The target was a DUF2630 domain-containing protein from Ancylobacter, or possibly one domain of it.

Target sequence: MPKDRTMTDNPNLTDLLSELEAALEDHSYALHTARRPSLTLEDRLAIVRASRETWQRLVVARRALDEAVGVVC

Starting nanobody (VHH), numbered sequentially like the target: DVQLQASGGGSVQAGGSLRLSCVASQNISDFSILGWYRQVPGSQRERVALIVGSVGRYAGSVEGRFTISRDNAKNSIYLQMNNLKPEDSAVYYCRAANSGYYWGQGTQVTVSS

This is the structural model for those sequences.
């Protein structure tokens, strides 16, 4: 519960795939939100920031999966 | 570290309304995506509503009935749930996301027919 969400984690393949799926879904939501008509400049900037962050998480999740399946082991 | 505390759950008859609240320990403008998820025992946690900036998006099963909103001054996000149905019964969780994810504790919503 506290700060150690990942400190003692030993993620299995199912958890890594779930993280990748979550990152993909968040990225899709950020991009789809950009299609709303009449967005303010502030909302457009918030969406760009969100899409950048969701992309970063997607990259990290992909790398973690590659490491777990032995691409670099 | 980020703390999220959800509240506002309870029991209500079908057709009724509830408003869920989630208070963050830090400024919610630090998160690019805020949202509500729900889970029925034995099922995966499902996405209910997300908000980016002031723009909300919803699962199809709740569109038109639920409204997500935020109040940056109170470090809070809300889920207004109207025309509740028995299938909306679940434990509801708030989530805040930036480069990481942070989950709130669950709050039980029970809708009786």
């Amino acid at each position: 519960m506290p700060k150690d969400r990942t400190m003692t984690d030993n993620p299995n393949l199912t958890d890594l795939l779930s993280e990748l799926e979550a990152a993909l879904e968040d990225h899709s939501y950020a991009l789809h939100t950009a299609r709303r008509p009449s967005l303010t400049l502030e909302d457009r900037l918030a969406i760009v920031r969100a899409s950048r962050e969701t992309w970063q998480r997607l990259v990290v999740a992909r790398r973690a999966l590659d490491e777990a399946v032995g691409v670099v082991c | 570290d980020v703390q999220l505390q959800a509240s506002g759950g309870g029991s209500v008859q079908a057709g009724g309304s509830l408003r869920l609240s989630c208070v963050a320990s830090q400024n919610i403008s630090d998160f690019s995506i805020l949202g509500w998820y729900r889970q029925v025992p034995g099922s995966q946690r499902e996405r209910v509503a997300l908000i980016v900036g002031s723009v909300g998006r919803y699962a199809g099963s709740v569109e038109g009935r639920f409204t997500i909103s935020r109040d940056n001054a109170k470090n809070s996000i809300y889920l207004q749930m109207n025309n509740l149905k028995p299938e909306d019964s679940a434990v509801y969780y708030c989530r805040a996301a930036n480069s990481g994810y942070y989950w709130g504790q669950g709050t039980q919503v029970t809708v009786s027919s």

Each effect reported here rests on a model's assessment of the interface, so structures and outcomes alike were computed rather than measured.

With asparagine in place of Gly53 in CDR2, the first mutant was, by the model's reckoning, a weaker binder than the starting nanobody, which remained the reference. The glycine had only grazed target Asp43 and Ala46, whereas the asparagine hydrogen-bonded to the former and packed against the latter. However, binder Val52 lost its contact with Ala46, and Ser54 its backbone hydrogen bond to Asp43. The added side chain probably unsettled its neighbors.

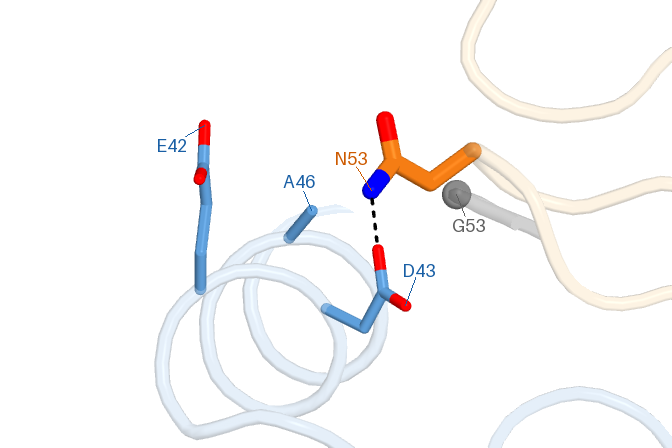
Asparagine in place of Gly53 near target Glu42, Asp43 and Ala46, with the old residue gray, the new one orange and target residues blue. Dashes in these pictures mark polar contacts in a single prediction; some don't hold up in repeat predictions, and the text doesn't count them.

Asparagine in place of Val55, also in CDR2, seemed to hurt predicted binding and was not kept. The valine had rested against target Thr33, Arg36 and Asp43. The mutant could not be placed with confidence, so its contacts were unknown, but a polar amide may be ill suited to covering the nonpolar parts of those side chains.

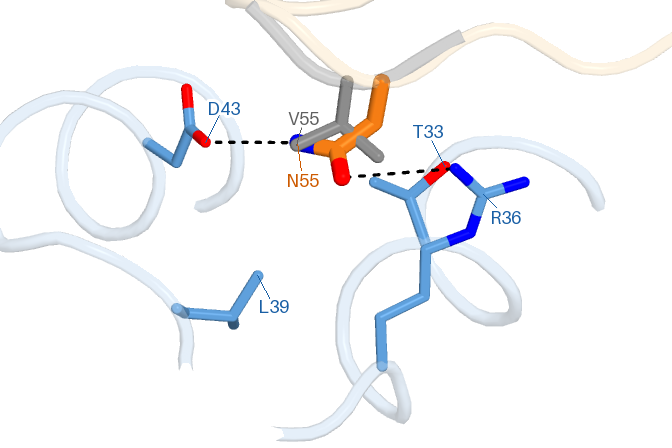
Asparagine in place of Val55, with target Thr33, Arg36, Leu39 and Asp43.

With threonine in place of Ser99 in CDR3, computed binding improved, and this mutant became the reference. The serine had scarcely reached target Glu53 and Arg57, while the threonine, larger by a methyl group, packed against Glu53. Elsewhere, binder Ser32 gained contact with target Arg49. Target Tyr29 gained a backbone hydrogen bond from binder Leu50 and packing from Val52, but lost packing from binder Arg47. The benefit may therefore have come partly from a wider adjustment of the interface.

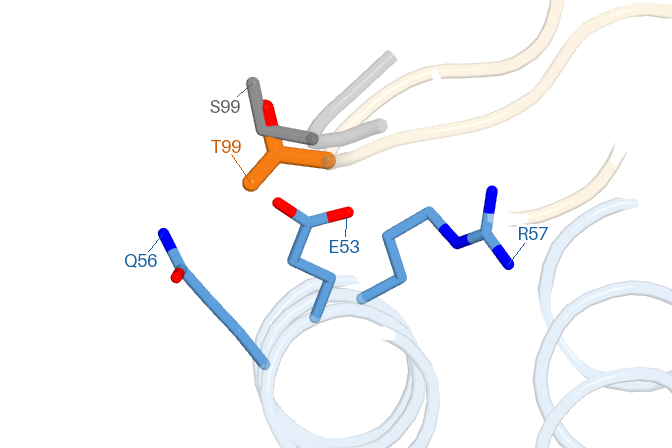
Threonine in place of Ser99, with target Glu53, Gln56 and Arg57.

Once lysine was introduced in place of Val55, the nanobody became a much weaker binder in the model, and the substitution was dropped. No reliable pose emerged. Although target Asp43 offered an opposite charge, Arg36 bordered the same site, and a long, positive side chain was presumably a poor replacement for valine's compact packing.

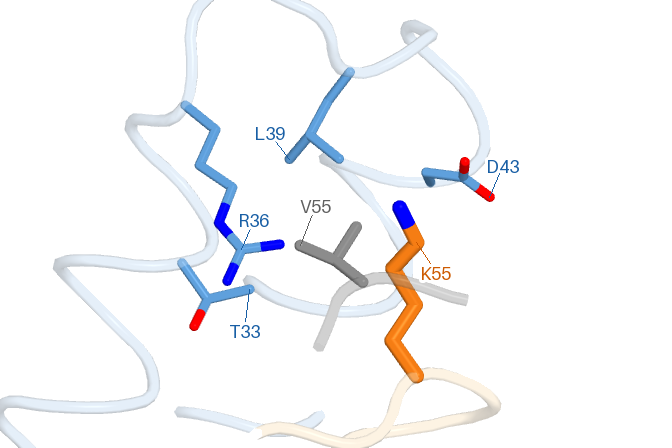
Lysine in place of Val55, with target Thr33, Arg36, Leu39 and Asp43.

A mutant with asparagine in place of Val55 and aspartate in place of Thr99 was predicted to perform far worse against the target than the reference. It had no dependable pose and was discarded. Asn55 had already been unfavorable alone. The aspartate might have added repulsion from target Glu53, against which the threonine had packed, but its share was not isolated.

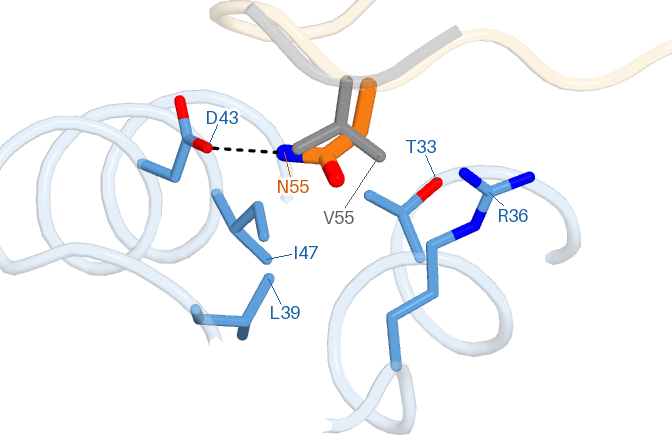
Asparagine in place of Val55 in the double mutant, with target Thr33, Arg36, Leu39, Asp43 and Ile47.

Relative to the reference, phenylalanine in place of both Ser54 and Tyr101 greatly weakened the modelled association, and neither substitution was retained. Ser54 had made backbone and side-chain hydrogen bonds to target Asp43, and Tyr101, in CDR3, had packed against target Glu19, Ala22 and Arg57. The mutant's position was uncertain. Both sites lost a hydroxyl, but the change at 54 was chemically more drastic, putting a bulky hydrophobic ring beside a carboxylate.

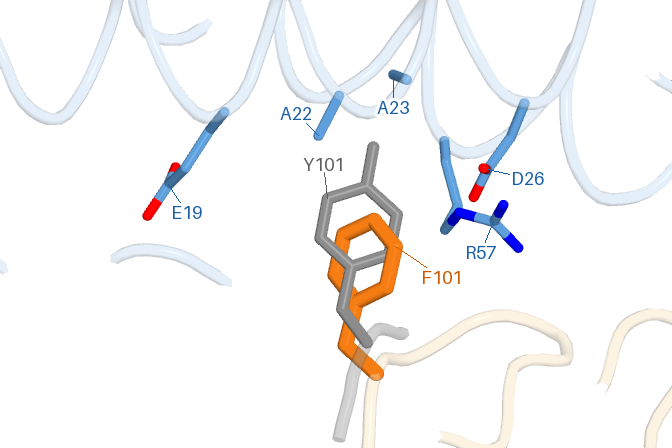
Phenylalanine in place of Tyr101, with target Glu19, Ala22, Ala23, Asp26 and Arg57.

Glutamate in place of Gly53, together with valine in place of Ser54, gave what the model judged a far weaker binder, so the reference stood. Again the complex could not be confidently modelled. Glutamate would bring a negative charge close to target Asp43, and valine lacks the hydroxyl with which serine had engaged that residue. Either or both could have been responsible.

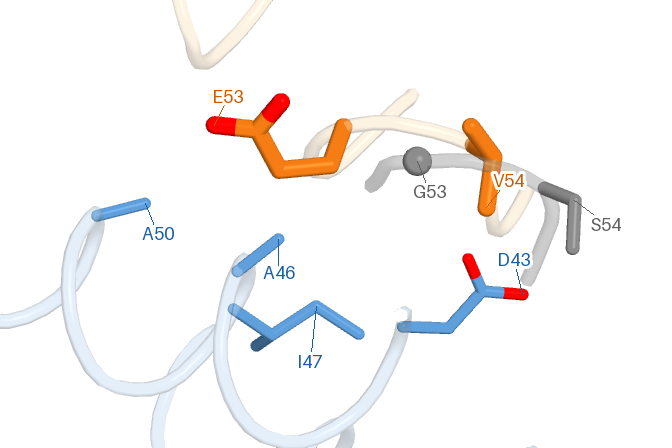
Glutamate in place of Gly53 and valine in place of Ser54, with target Asp43, Ala46, Ile47 and Ala50.

Methionine in place of Gly53 appeared very harmful to predicted binding and was rejected. It gave no trustworthy pose from which to read contacts. Since polar, acidic and hydrophobic replacements had all occurred in poorer mutants, the site beside target Asp43 and Ala46 probably required glycine's small size or backbone freedom.

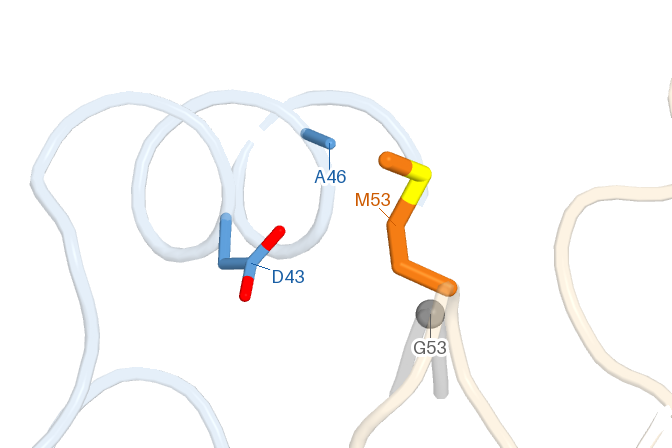
Methionine in place of Gly53, with target Asp43 and Ala46.

With threonine in place of Ser54, computed binding held, and the reference kept its serine. The threonine preserved the backbone and side-chain hydrogen bonds to target Asp43 and added packing against it, with no evident benefit. This suggested that a small hydroxyl-bearing residue sufficed here.

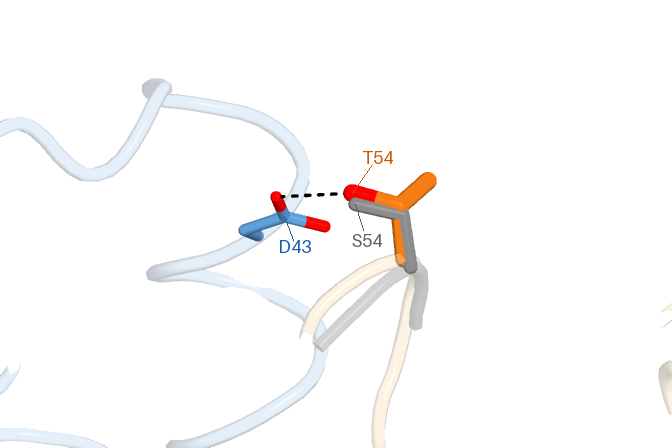
Threonine in place of Ser54, with target Asp43.

Once isoleucine was introduced in place of Val52 in CDR2, the nanobody became a tighter binder in the model, and the substitution was carried forward. The valine had packed against target Tyr29, Ala46 and Ile47. The isoleucine kept these contacts and also reached Ala30 and Ala50. Its extra carbon probably filled more of the hydrophobic hollow that these small alanines left between the target's helices.

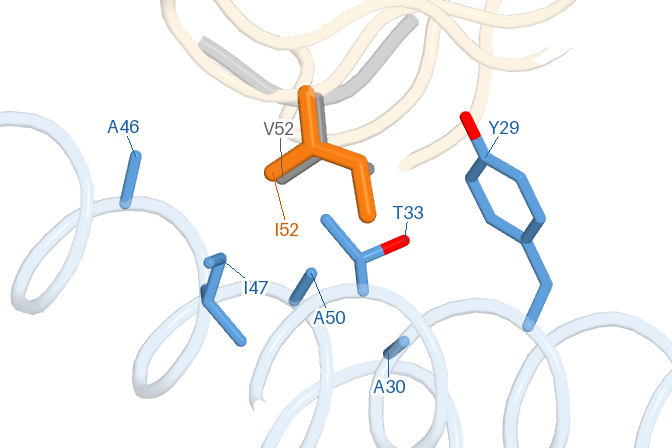
Isoleucine in place of Val52, with target Tyr29, Ala30, Thr33, Ala46, Ile47 and Ala50.

A mutant with valine in place of both Leu50 and Ile52 was predicted to perform worse than the reference and was set aside. Val50 still packed against target Tyr29 but lacked the leucine's backbone hydrogen bond to it. Val52 retained target Ala46 and Ile47 while giving up Tyr29, Ala30 and Ala50. Binder Gly100 also lost a backbone hydrogen bond to target Arg57. Undoing the favorable isoleucine likely contributed, while the effect of Val50 alone was unknown.

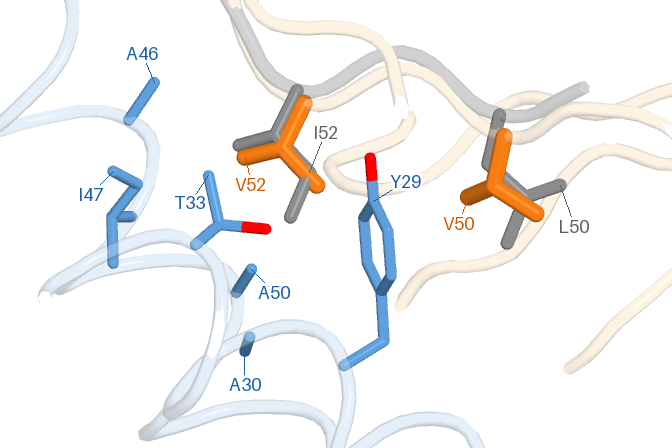
Valine in place of Leu50 and Ile52, with target Tyr29, Ala30, Thr33, Ala46, Ile47 and Ala50.

Methionine in place of Ser32 in CDR1, combined with asparagine in place of Gly100, sharply weakened the modelled association relative to the reference, and neither was kept. The methionine maintained the serine's packing against target Arg49 and Ala50 and added Ala46, but forfeited the hydrogen bond to Glu53. Asn100 only brushed target Arg57, to which the glycine backbone had been hydrogen-bonded. Binder Ser29 and Asp30 also lost backbone hydrogen bonds to Arg49. The larger methionine may have displaced CDR1, although the two substitutions were not tested separately.

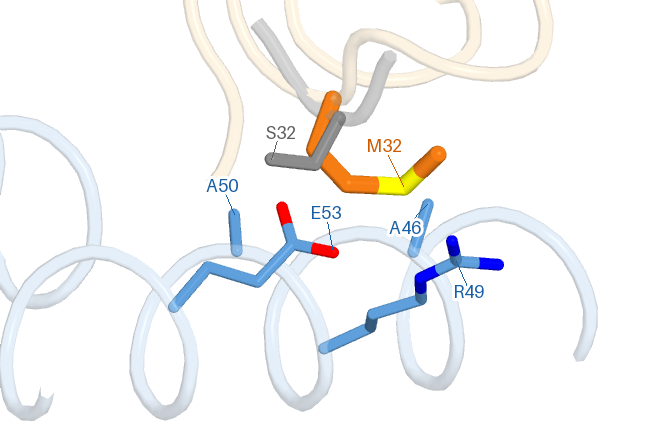
Methionine in place of Ser32, with target Ala46, Arg49, Ala50 and Glu53.

With aspartate in place of Ser29 and lysine in place of Tyr101, the mutant was, by the model's reckoning, about as good a binder as the reference, which was left unchanged. Asp29 kept the backbone hydrogen bond to target Arg49, an interaction that needs no particular side chain. Lys101 exchanged the tyrosine's hydrogen bond to target Glu19 for a salt bridge and still packed against target Arg57. The bond from binder Gly100 to that arginine was lost. The new charge pair thus brought no net gain in this combination.

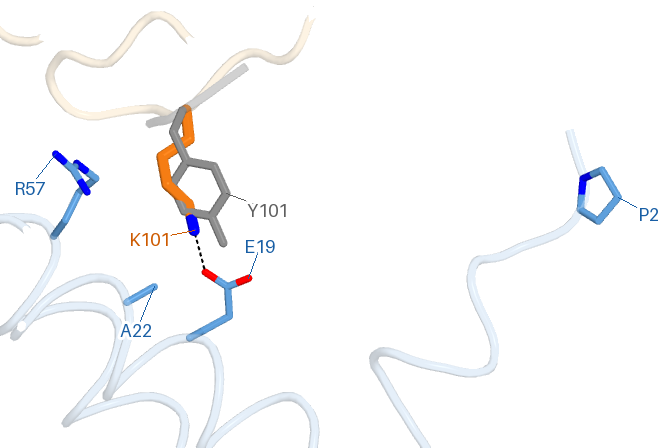
Lysine in place of Tyr101, with target Pro2, Glu19, Ala22 and Arg57.

Valine in place of Tyr101 seemed not to matter for predicted binding and was not adopted. Packing against target Arg57 persisted, while the hydrogen bond to Glu19 and the backbone bond from binder Gly100 to Arg57 both disappeared. Apparently neither bond, nor an aromatic ring at 101, was essential.

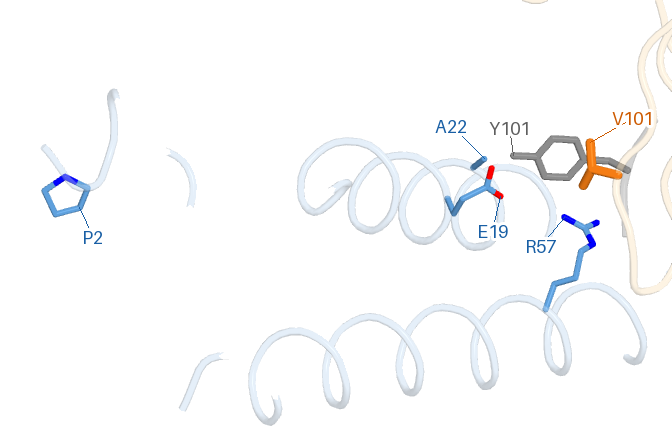
Valine in place of Tyr101, with target Pro2, Glu19, Ala22 and Arg57.

With tyrosine in place of Leu50 and asparagine in place of binder Arg57, both in CDR2, computed binding improved, and the pair entered the reference. Tyr50 packed against target Tyr29, though without the leucine's backbone hydrogen bond. The arginine had lain along target Tyr29, His32 and Thr33 and hydrogen-bonded to His32, whereas the asparagine hydrogen-bonded to Thr33 and Arg36. Framework Arg47 regained contact with Tyr29, and Gly100 lost its bond to target Arg57. Aromatic packing and the removal of a positive charge near Arg36 were both plausible benefits, but neither substitution could be credited individually.

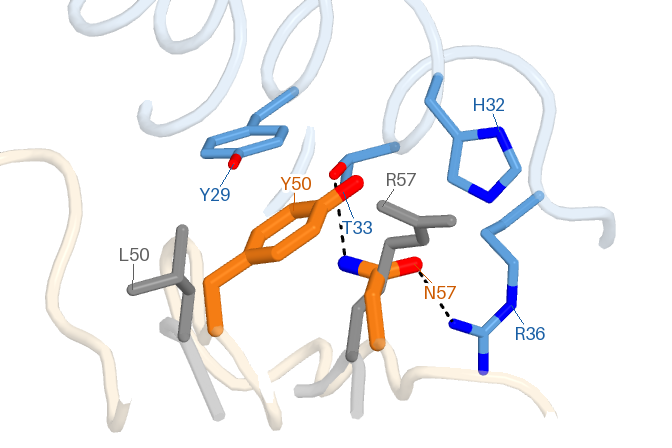
Tyrosine in place of Leu50 and asparagine in place of binder Arg57, with target Tyr29, His32, Thr33 and Arg36.

Once serine was restored in place of Thr99, the predicted binding became neither clearly tighter nor weaker, and the threonine stayed. Packing against target Glu53 gave way to marginal contact with Glu53 and Arg57, and binder Tyr101 no longer packed against that arginine. The contacts did not explain why threonine had helped earlier yet was dispensable here.

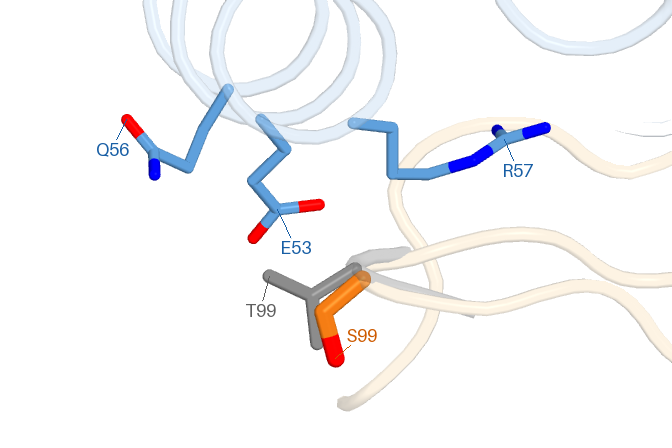
Serine in place of Thr99, with target Glu53, Gln56 and Arg57.

A mutant with proline in place of Phe31 in CDR1 was predicted to perform far worse than the reference and was discarded. The phenylalanine had hardly met target Arg49, whereas the proline packed against Arg49, Ala50 and Glu53. However, binder Ser32 lost both its contact with Ala50 and its hydrogen bond to Glu53, and Ile52 lost contact with Ala46. Proline's constrained backbone probably reshaped the loop at the expense of these interactions.

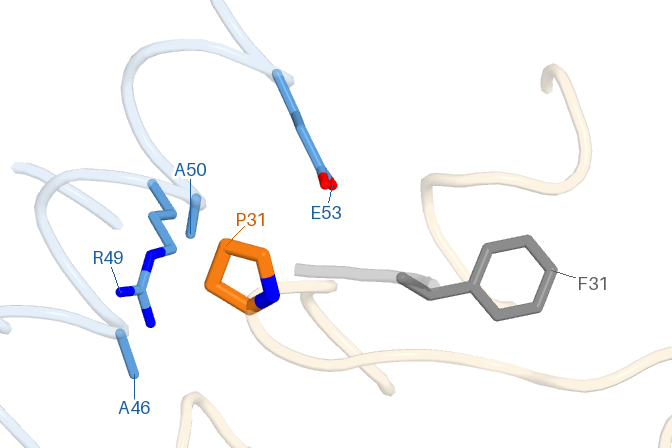
Proline in place of Phe31, with the previous binder overlaid on the new pose and target Ala46, Arg49, Ala50 and Glu53 shown.

The best design overall carried Tyr50, Ile52, Asn57 and Thr99. It had a confidently modelled interface and was predicted to bind far better than the starting nanobody.

Final sequence: DVQLQASGGGSVQAGGSLRLSCVASQNISDFSILGWYRQVPGSQRERVAYIIGSVGNYAGSVEGRFTISRDNAKNSIYLQMNNLKPEDSAVYYCRAANTGYYWGQGTQVTVSS

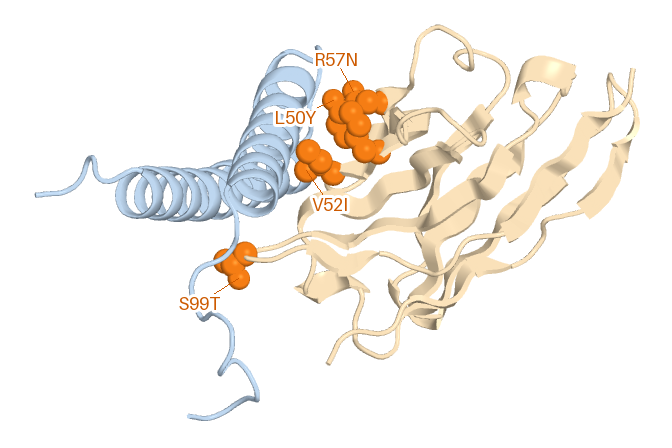
The final complex, with the target pale blue, the binder pale orange and the side chains that differ from the start shown as orange spheres.

Taken together, the predictions favored an interface centered on CDR2. At binder position 52, isoleucine was preferred over valine for the hydrophobic surface formed by target Tyr29, Ala30, Thr33, Ala46, Ile47 and Ala50. The following turn was best served by glycine at 53, serine or threonine at 54 to hydrogen-bond with target Asp43, and valine at 55 against Thr33, Arg36 and Asp43. An aromatic Tyr50 against target Tyr29 and a neutral, polar Asn57 bonded to Thr33 and Arg36 were favored as a pair.

Outside CDR2, the best design retained a hydrogen bond from binder Ser32 to target Glu53 and a salt bridge from binder Arg95 to target Asp26, although Arg95 was never varied. Position 99 accepted serine or threonine in the final setting, and position 101 tolerated quite different side chains. The predictions disfavored adding a side chain at 53, asparagine or lysine at 55, and proline at 31. Hydrophobic replacements for Ser32 or Ser54 were also suspect, though seen only in double mutants. New contacts were generally a poor trade when neighboring residues lost their hydrogen bonds to target Asp43 or Glu53.